# Fitting a minibinder to a DUF985 protein surface

The surface covered by this minibinder, on a DUF985 domain-containing protein from Actinomycetota, is built mainly from strands and loops. It offers prolines and aromatic rings for nonpolar packing, along with acidic side chains and backbone groups for polar contacts.

Target sequence: MIEKEKTAEEISELLGLEPLPFEGGMWTQTLKDANSTAIYYLLSENDFSAMHKLESDEVYHYYAGAPAQMLLLSPDGGIDQPVLGSDLDSGQRPQVIVESGVWQGSSTMGKWTLLGTTMSPPYSQDFFKLGDREELVKGWPDADKKIQELTREDISG

Starting binder, 89 residues: SKLEKYLKKFGLTLKQFRNNIKYIARIYLGKNSSDMSLEEFIELFMKAFKHFLEWKPGVEGFGGISEEEFKKLLKEQIEEIEEEEKEQQ

The predicted pose of the binder on its target:
Amino acid sequence: MIEKEKTAEEISELLGLEPLPFEGGMWTQTLKDANSTAIYYLLSENDFSAMHKLESDEVYHYYAGAPAQMLLLSPDGGIDQPVLGSDLDSGQRPQVIVESGVWQGSSTMGKWTLLGTTMSPPYSQDFFKLGDREELVKGWPDADKKIQELTREDISG
Amino acid sequence: SKLEKYLKKFGLTLKQFRNNIKYIARIYLGKNSSDMSLEEFIELFMKAFKHFLEWKPGVEGFGGISEEEFKKLLKEQIEEIEEEEKEQQ
């Protein structure tokens, strides 16, 4: 008997996930104290984590599902594309650290990817900034295509 | 504008806010012929936005404006977006 694979919607209901404004994906905060924050984070095939920057280090933890492709844009001009997942032989890693100030975005490589993230320290006065497509492409032109895939275009135009 | 000043406190532009409304609406109002009413969408958006803001240290509720005032600003943006989309048809 093959067990039916859960849908992203079923996972969201089971974990009590809600839409994450601006960035995208589904999330819920599972821990917040003086030392750290932790969340569940779910990416589905019809969504992505839009390019954004945090002013604290964020550690991504792969839990289940398809692997997730990340795009990281460093202030020094560096471009990295790690893959969150469990296939170590292919170069996937179940943990990826995104340093403070690095632009980050991600998408699932299948129907869904269930992640967690932790931040320590939890504080950042201006810790979130949503990426602007034109500014990011200007800063990292070699990542033009990937940046366009991970930013939300002006829908009215 | 008042909304632009408010959003700037959270690192956001009016353009980003309006695009987020359209994005959320595509996911929850148009997909799978959802039965979600406009009022249910507004309540979903309100809850999600409040939790997003509260993620930032020191922010409670809607970050210095009342829930009623935020809802009014959100409804105004939704109406403007809907009118713009009708003019494009």

In the starting model, the binder's second and third helices gathered around the target loop bearing Pro21 and Phe22. Helix 2 also reached target Asp47, Leu130 and Ile155, while helix 3 met target Glu18, Trp27 and Phe128. All structures and outcomes here were computed, so each shift in binding is a prediction rather than a measurement.

## 1. Trp55→Tyr

When Trp55→Tyr was introduced into the starting design, predicted binding held steady. The tryptophan, in binder helix 3, had rested against target Trp27 and Met119. Tyrosine kept both partners and added target Ile39, suggesting that a smaller aromatic ring could also cover this nonpolar patch. With no clear advantage, the change was not kept.

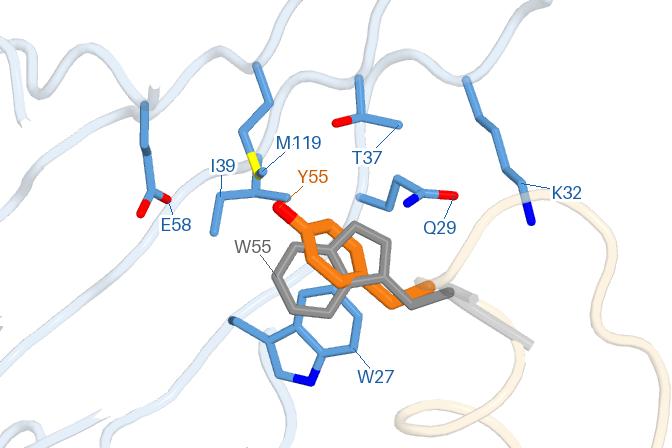
Binder Trp55→Tyr, with the old side chain in gray, the new one in orange, and target residues including Trp27, Ile39 and Met119 in blue. These views use one predicted model apiece and draw its polar contacts as dashes; the description keeps to bonds found in a majority of the models.

## 2. Ala48→Ser

With Ala48→Ser, the binder was predicted to hold the target less tightly. Alanine's methyl group, on helix 3, had sat against target Pro21, whereas serine only grazed target Glu18, Pro19 and Pro21. A hydroxyl is costly to remove from water and probably suited these proline rings poorly. Alanine stayed.

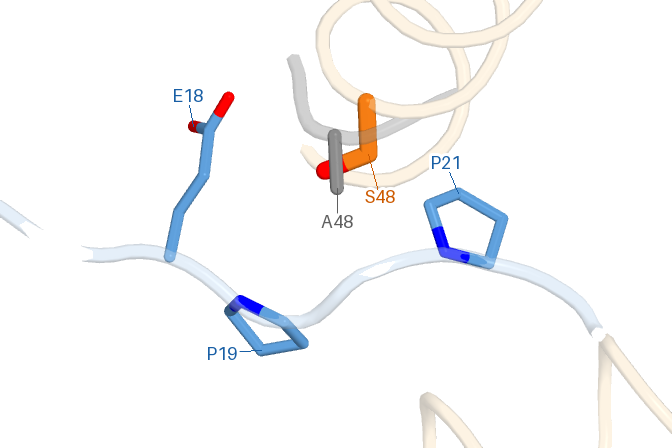
Binder Ala48→Ser beside target Glu18, Pro19 and Pro21.

## 3. Lys31→Gln

The model indicated that Lys31→Gln weakened the interface. Lys31, in binder helix 2, had made no lasting contact with the target, and the variant could not be placed reliably. The change removed a positive charge, but the contacts did not explain the decline. It was dropped.

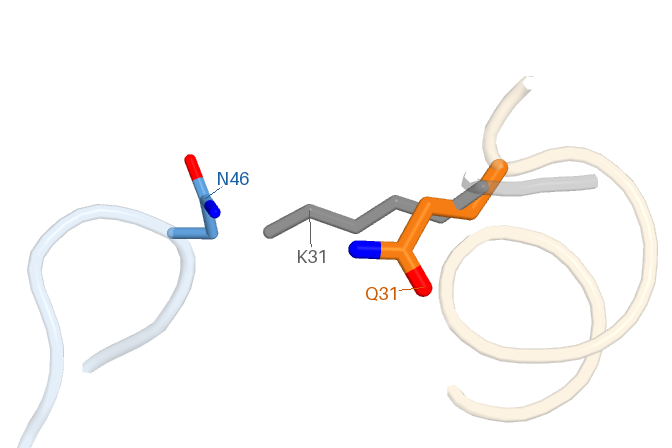
Binder Lys31→Gln shown with target Asn46.

## 4. Arg26→Lys + Trp55→Tyr

When Arg26→Lys + Trp55→Tyr was introduced, predicted binding declined. Binder Arg26, in helix 2, had leaned on target Ile155, and binder Trp55 on target Trp27 and Met119. No dependable arrangement emerged for their replacements. Since Trp55→Tyr alone had been neutral, the cost probably came from the lysine or from the combination. Neither change was kept.

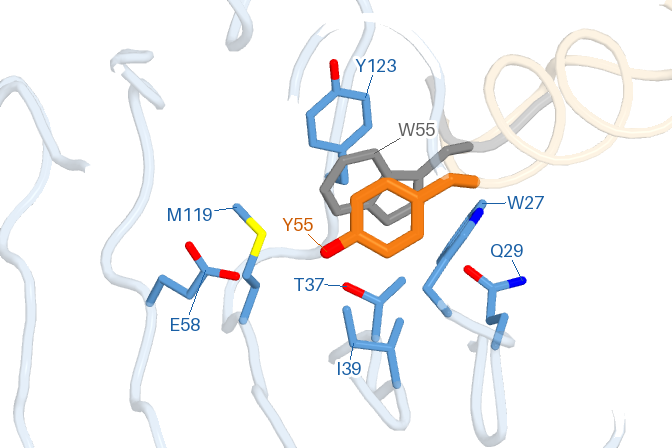
Binder Trp55→Tyr among target residues including Trp27, Ile39, Met119 and Tyr123.

## 5. Glu54→Trp

With Glu54→Trp, the binder was expected to bind far less tightly. Glu54, in helix 3, had hydrogen-bonded through its backbone to target Lys32. Tryptophan has the same backbone, so its bulk or the loss of negative charge near that lysine may have mattered, although the modelled complex was too uncertain to tell. Glutamate was retained.

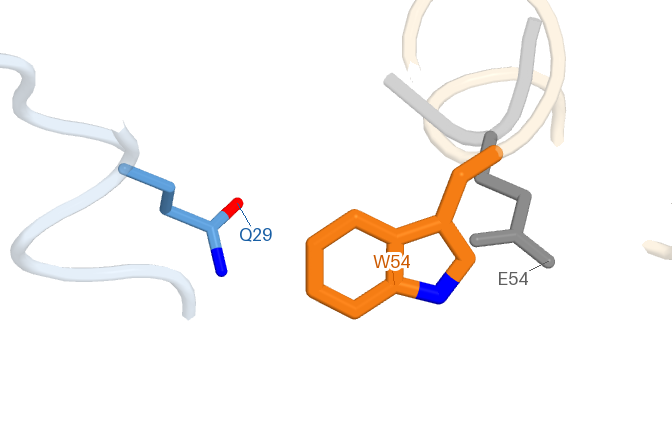
Binder Glu54→Trp shown with target Gln29.

## 6. Leu12→Trp + Phe52→Tyr

According to the model, Leu12→Trp + Phe52→Tyr left the interface about as strong as before. At binder loop position 12, tryptophan lay against target Phe22 as leucine had. In helix 3, Tyr52 kept the old ring's contacts with target Pro21 and Phe22, exchanged target Phe128 for Leu20, and hydrogen-bonded to target Tyr123 and, through backbone, Gln125.

Other contacts moved too: binder Tyr23 gained a hydrogen bond to target Arg152, while binder Gln16 lost its bond to target Leu130. Gains and losses may have cancelled, and the pair was set aside.

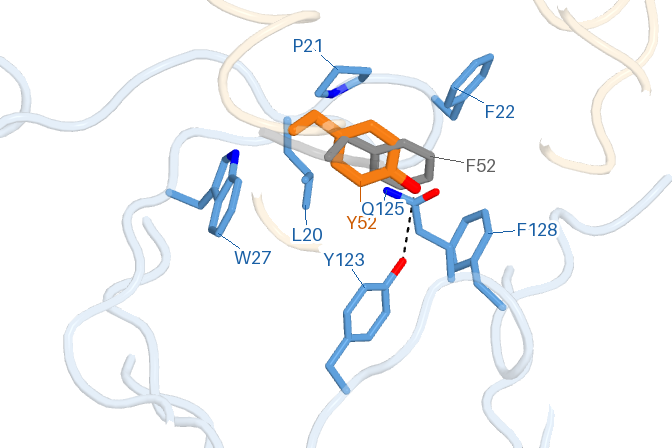
Binder Phe52→Tyr with target Leu20, Pro21, Phe22, Tyr123, Gln125 and Phe128.

## 7. Asn20→Asp

When Asn20→Asp was introduced, computed binding stayed level. Aspartate is close to asparagine in shape, and at this helix 2 position it preserved both the packing against target Pro21 and Phe22 and the hydrogen bond to the latter's backbone. The binder nevertheless shifted, gaining a backbone hydrogen bond between its Phe10 and target Gln125 while its Gln16 let go of target Leu130. The starting design remained the best so far.

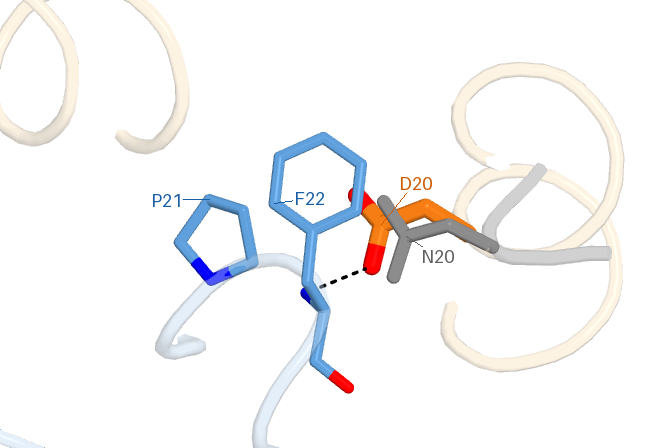
Binder Asn20→Asp beside target Pro21 and Phe22.

## 8. Ile27→Met + Lys47→His

With Ile27→Met + Lys47→His, the binder was predicted to bind about as tightly. Neither side chain at position 27, in helix 2, touched the target consistently. In helix 3, histidine replaced lysine's salt bridge to target Glu18 with a hydrogen bond, and binder His51 picked up target Trp27. A polar partner for Glu18 may have been sufficient in this setting. Neither change was carried forward.

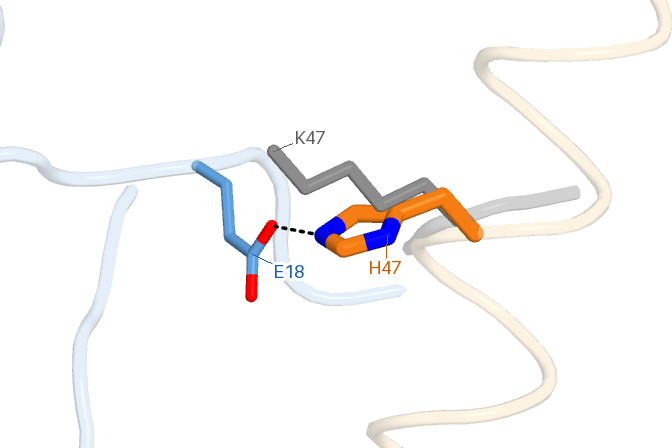
Binder Lys47→His next to target Glu18.

## 9. Phe52→Tyr

The model indicated that Phe52→Tyr alone weakened the interface. The ring again traded target Phe128 for Leu20, and the tyrosine hydrogen-bonded to target Tyr123 and Gln125. Despite some gains elsewhere, binder Ala48, Trp55 and Pro57 lost their packing against target Pro21, Met119 and Tyr123, respectively.

Accommodating the hydroxyl may have cost more in packing than the hydrogen bonds returned. The comparison also suggested that Trp12 had offset a penalty in variant 6. Phenylalanine stayed.

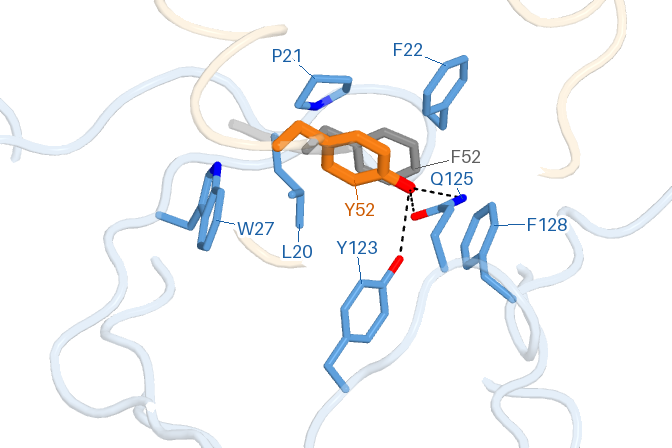
Binder Phe52→Tyr among target Leu20, Pro21, Phe22, Tyr123, Gln125 and Phe128.

## 10. Phe52→Glu

When Phe52→Glu was introduced, predicted binding fell. Phenylalanine had nestled among target Pro21, Phe22 and Phe128, whereas the glutamate variant had no trustworthy placement. Together with the tyrosine result, this suggested that the site preferred a wholly nonpolar ring to either a hydroxyl or a charge. The change was discarded.

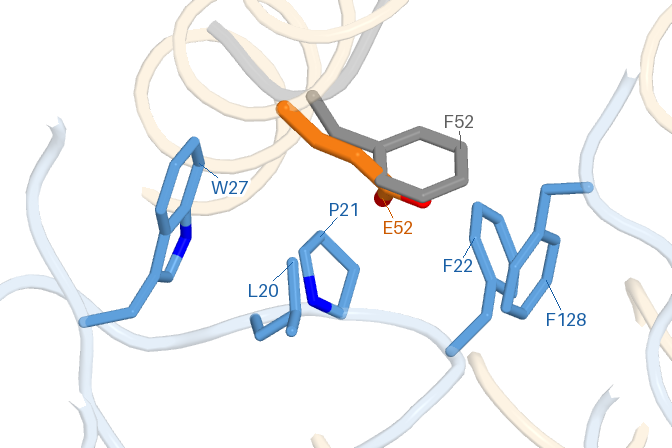
Binder Phe52→Glu with target Leu20, Pro21, Phe22, Trp27 and Phe128.

## 11. Lys56→Arg

With Lys56→Arg, the binder was predicted to bind far more tightly. The lysine, in helix 3, had only brushed target Lys32, Phe127 and Phe128. Arginine lay along the target loop at Tyr123, Ser124 and Gln125 and made a backbone hydrogen bond to target Lys32. Elsewhere, binder His51 settled against target Glu18, and binder Arg26 lost target Ile155.

The charge was unchanged, so the benefit plausibly came from arginine's longer reach and broad, flat guanidinium group. This variant became the best design so far.

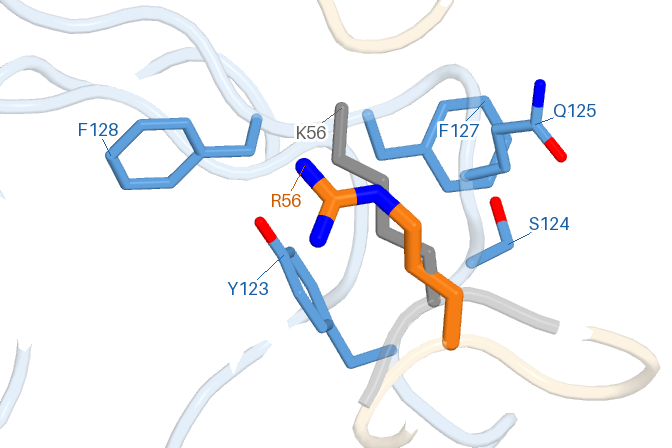
Binder Lys56→Arg beside target Tyr123, Ser124, Gln125, Phe127 and Phe128.

## 12. Asn20→Asp

In the model, adding Asn20→Asp to the Arg56 design left interface strength about the same. Aspartate again reproduced asparagine's contacts with target Pro21 and Phe22. Binder Lys15 gave up a salt bridge with target Glu153 and touched Asp154, while binder Asn19 bonded to the backbone of target Ile155. Neutral results in both backgrounds suggested that position 20 tolerated the charge without profiting from it. Asparagine stayed.

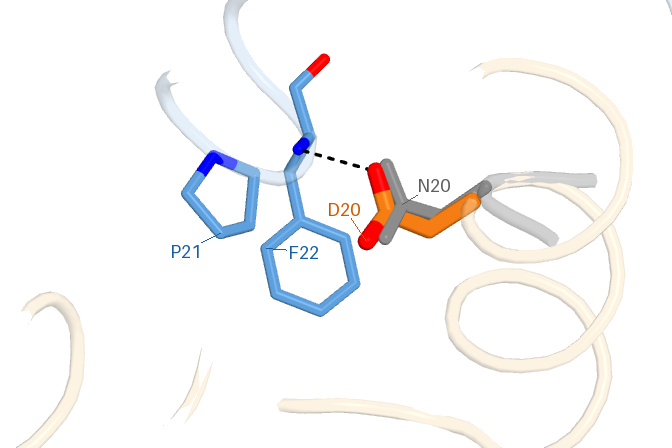
Binder Asn20→Asp with target Pro21 and Phe22.

## 13. Ala48→Leu

When Ala48→Leu was introduced into the best design so far, predicted binding improved. Where alanine had touched target Pro21, leucine extended over target Glu18 and Pro19. Binder Ile27 also met Pro19 and binder Trp55 reached target Leu54, although binder Pro57 slipped from target Tyr123.

Serine had fared worse than alanine here and leucine better, consistent with a strand surface that rewarded more nonpolar coverage. Leu48 was carried forward with Arg56.

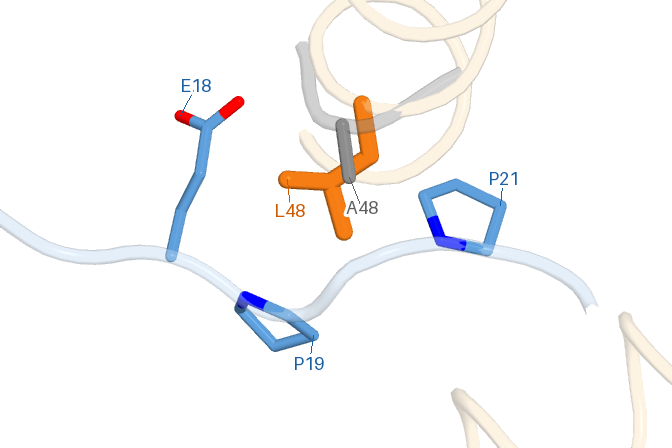
Binder Ala48→Leu beside target Glu18, Pro19 and Pro21.

## 14. Leu48→Met + Phe49→Val

With Leu48→Met + Phe49→Val, the binder was expected to bind far less tightly. Methionine kept target Pro19 but exchanged Glu18 for Pro21. Next along helix 3, Phe49 had pressed against target Phe22, which the short valine scarcely reached. Binder Ile27 also lost target Pro19, and new contacts at target Leu130 and Gly131 apparently did not compensate.

Poorer coverage of Phe22 was a plausible cause, though neither change was tested alone. Both were dropped.

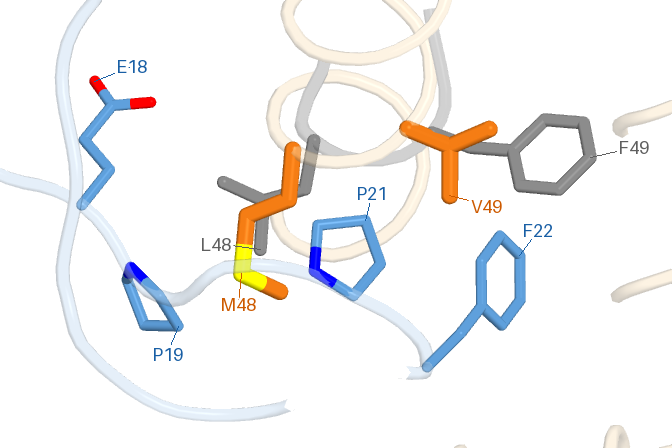
Binder Leu48→Met + Phe49→Val with target Glu18, Pro19, Pro21 and Phe22.

## 15. Phe49→Met + Pro57→Phe

The model indicated that Phe49→Met + Pro57→Phe strengthened the interface. Methionine, longer than valine, maintained the contact with target Phe22. Farther along helix 3, Pro57 had only skimmed the target, whereas phenylalanine rested against target Phe128. Binder Gly11 and Leu12 engaged target Leu130, while losses included the backbone bond from binder Glu54 to target Lys32.

The new aromatic pairing may have helped, as may removing proline from a helix, but the credit could not be divided between the changes. Both were kept.

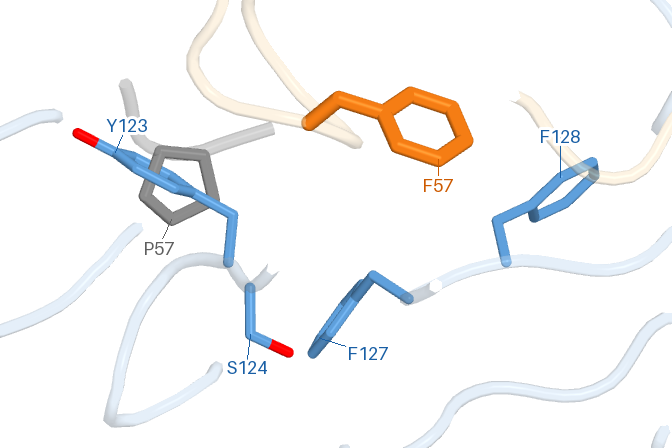
Binder Pro57→Phe, with the old binder laid onto the new pose, beside target Tyr123, Ser124, Phe127 and Phe128.

## The resulting design

The best design overall was variant 15, carrying Ala48→Leu + Phe49→Met + Lys56→Arg + Pro57→Phe. Its predicted binding was far better than that of the start, and its interface was modelled with confidence.

Final sequence: SKLEKYLKKFGLTLKQFRNNIKYIARIYLGKNSSDMSLEEFIELFMKLMKHFLEWRFGVEGFGGISEEEFKKLLKEQIEEIEEEEKEQQ

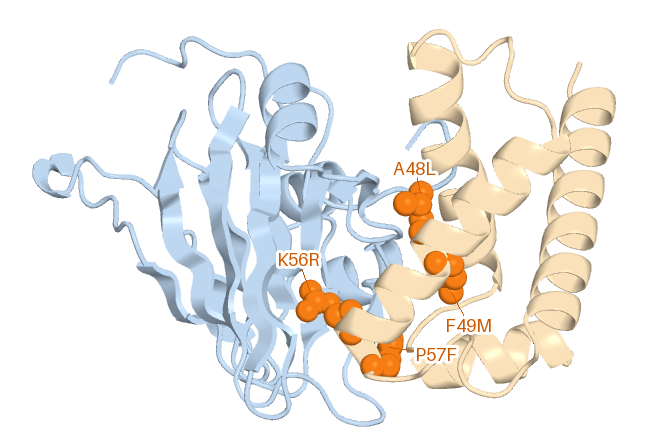
The whole final complex, with the target in pale blue, the binder in pale orange, and side chains that differ from the start as orange spheres.

## What this target wants from a binder

The predictions favored nonpolar coverage of target Pro19, Pro21 and Phe22. On the binder, that meant leucine at 48, a sizeable hydrophobic side chain such as methionine or phenylalanine at 49, and phenylalanine at 52. Either tryptophan or tyrosine at 55 covered target Trp27, and phenylalanine at 57, tested only alongside Met49, met target Phe128.

Arginine at binder position 56 gave the largest predicted gain. Its partners varied between models: in the final complex it formed salt bridges with target Glu23 and Glu58 and lay against target Leu54 and Phe128. Hydrogen bonds completed the interface, from binder Gln16 and Asn20 to the target backbone, binder Tyr23 to target Asp47, and binder His51 to target Glu18.

The predictions disfavored serine at binder position 48, tyrosine alone or glutamate at 52, tryptophan at 54 and glutamine at 31, as well as Met48 paired with Val49 and Lys26 paired with Tyr55. Around the target's proline and aromatic rings, they tended to favor close nonpolar packing over added polar groups.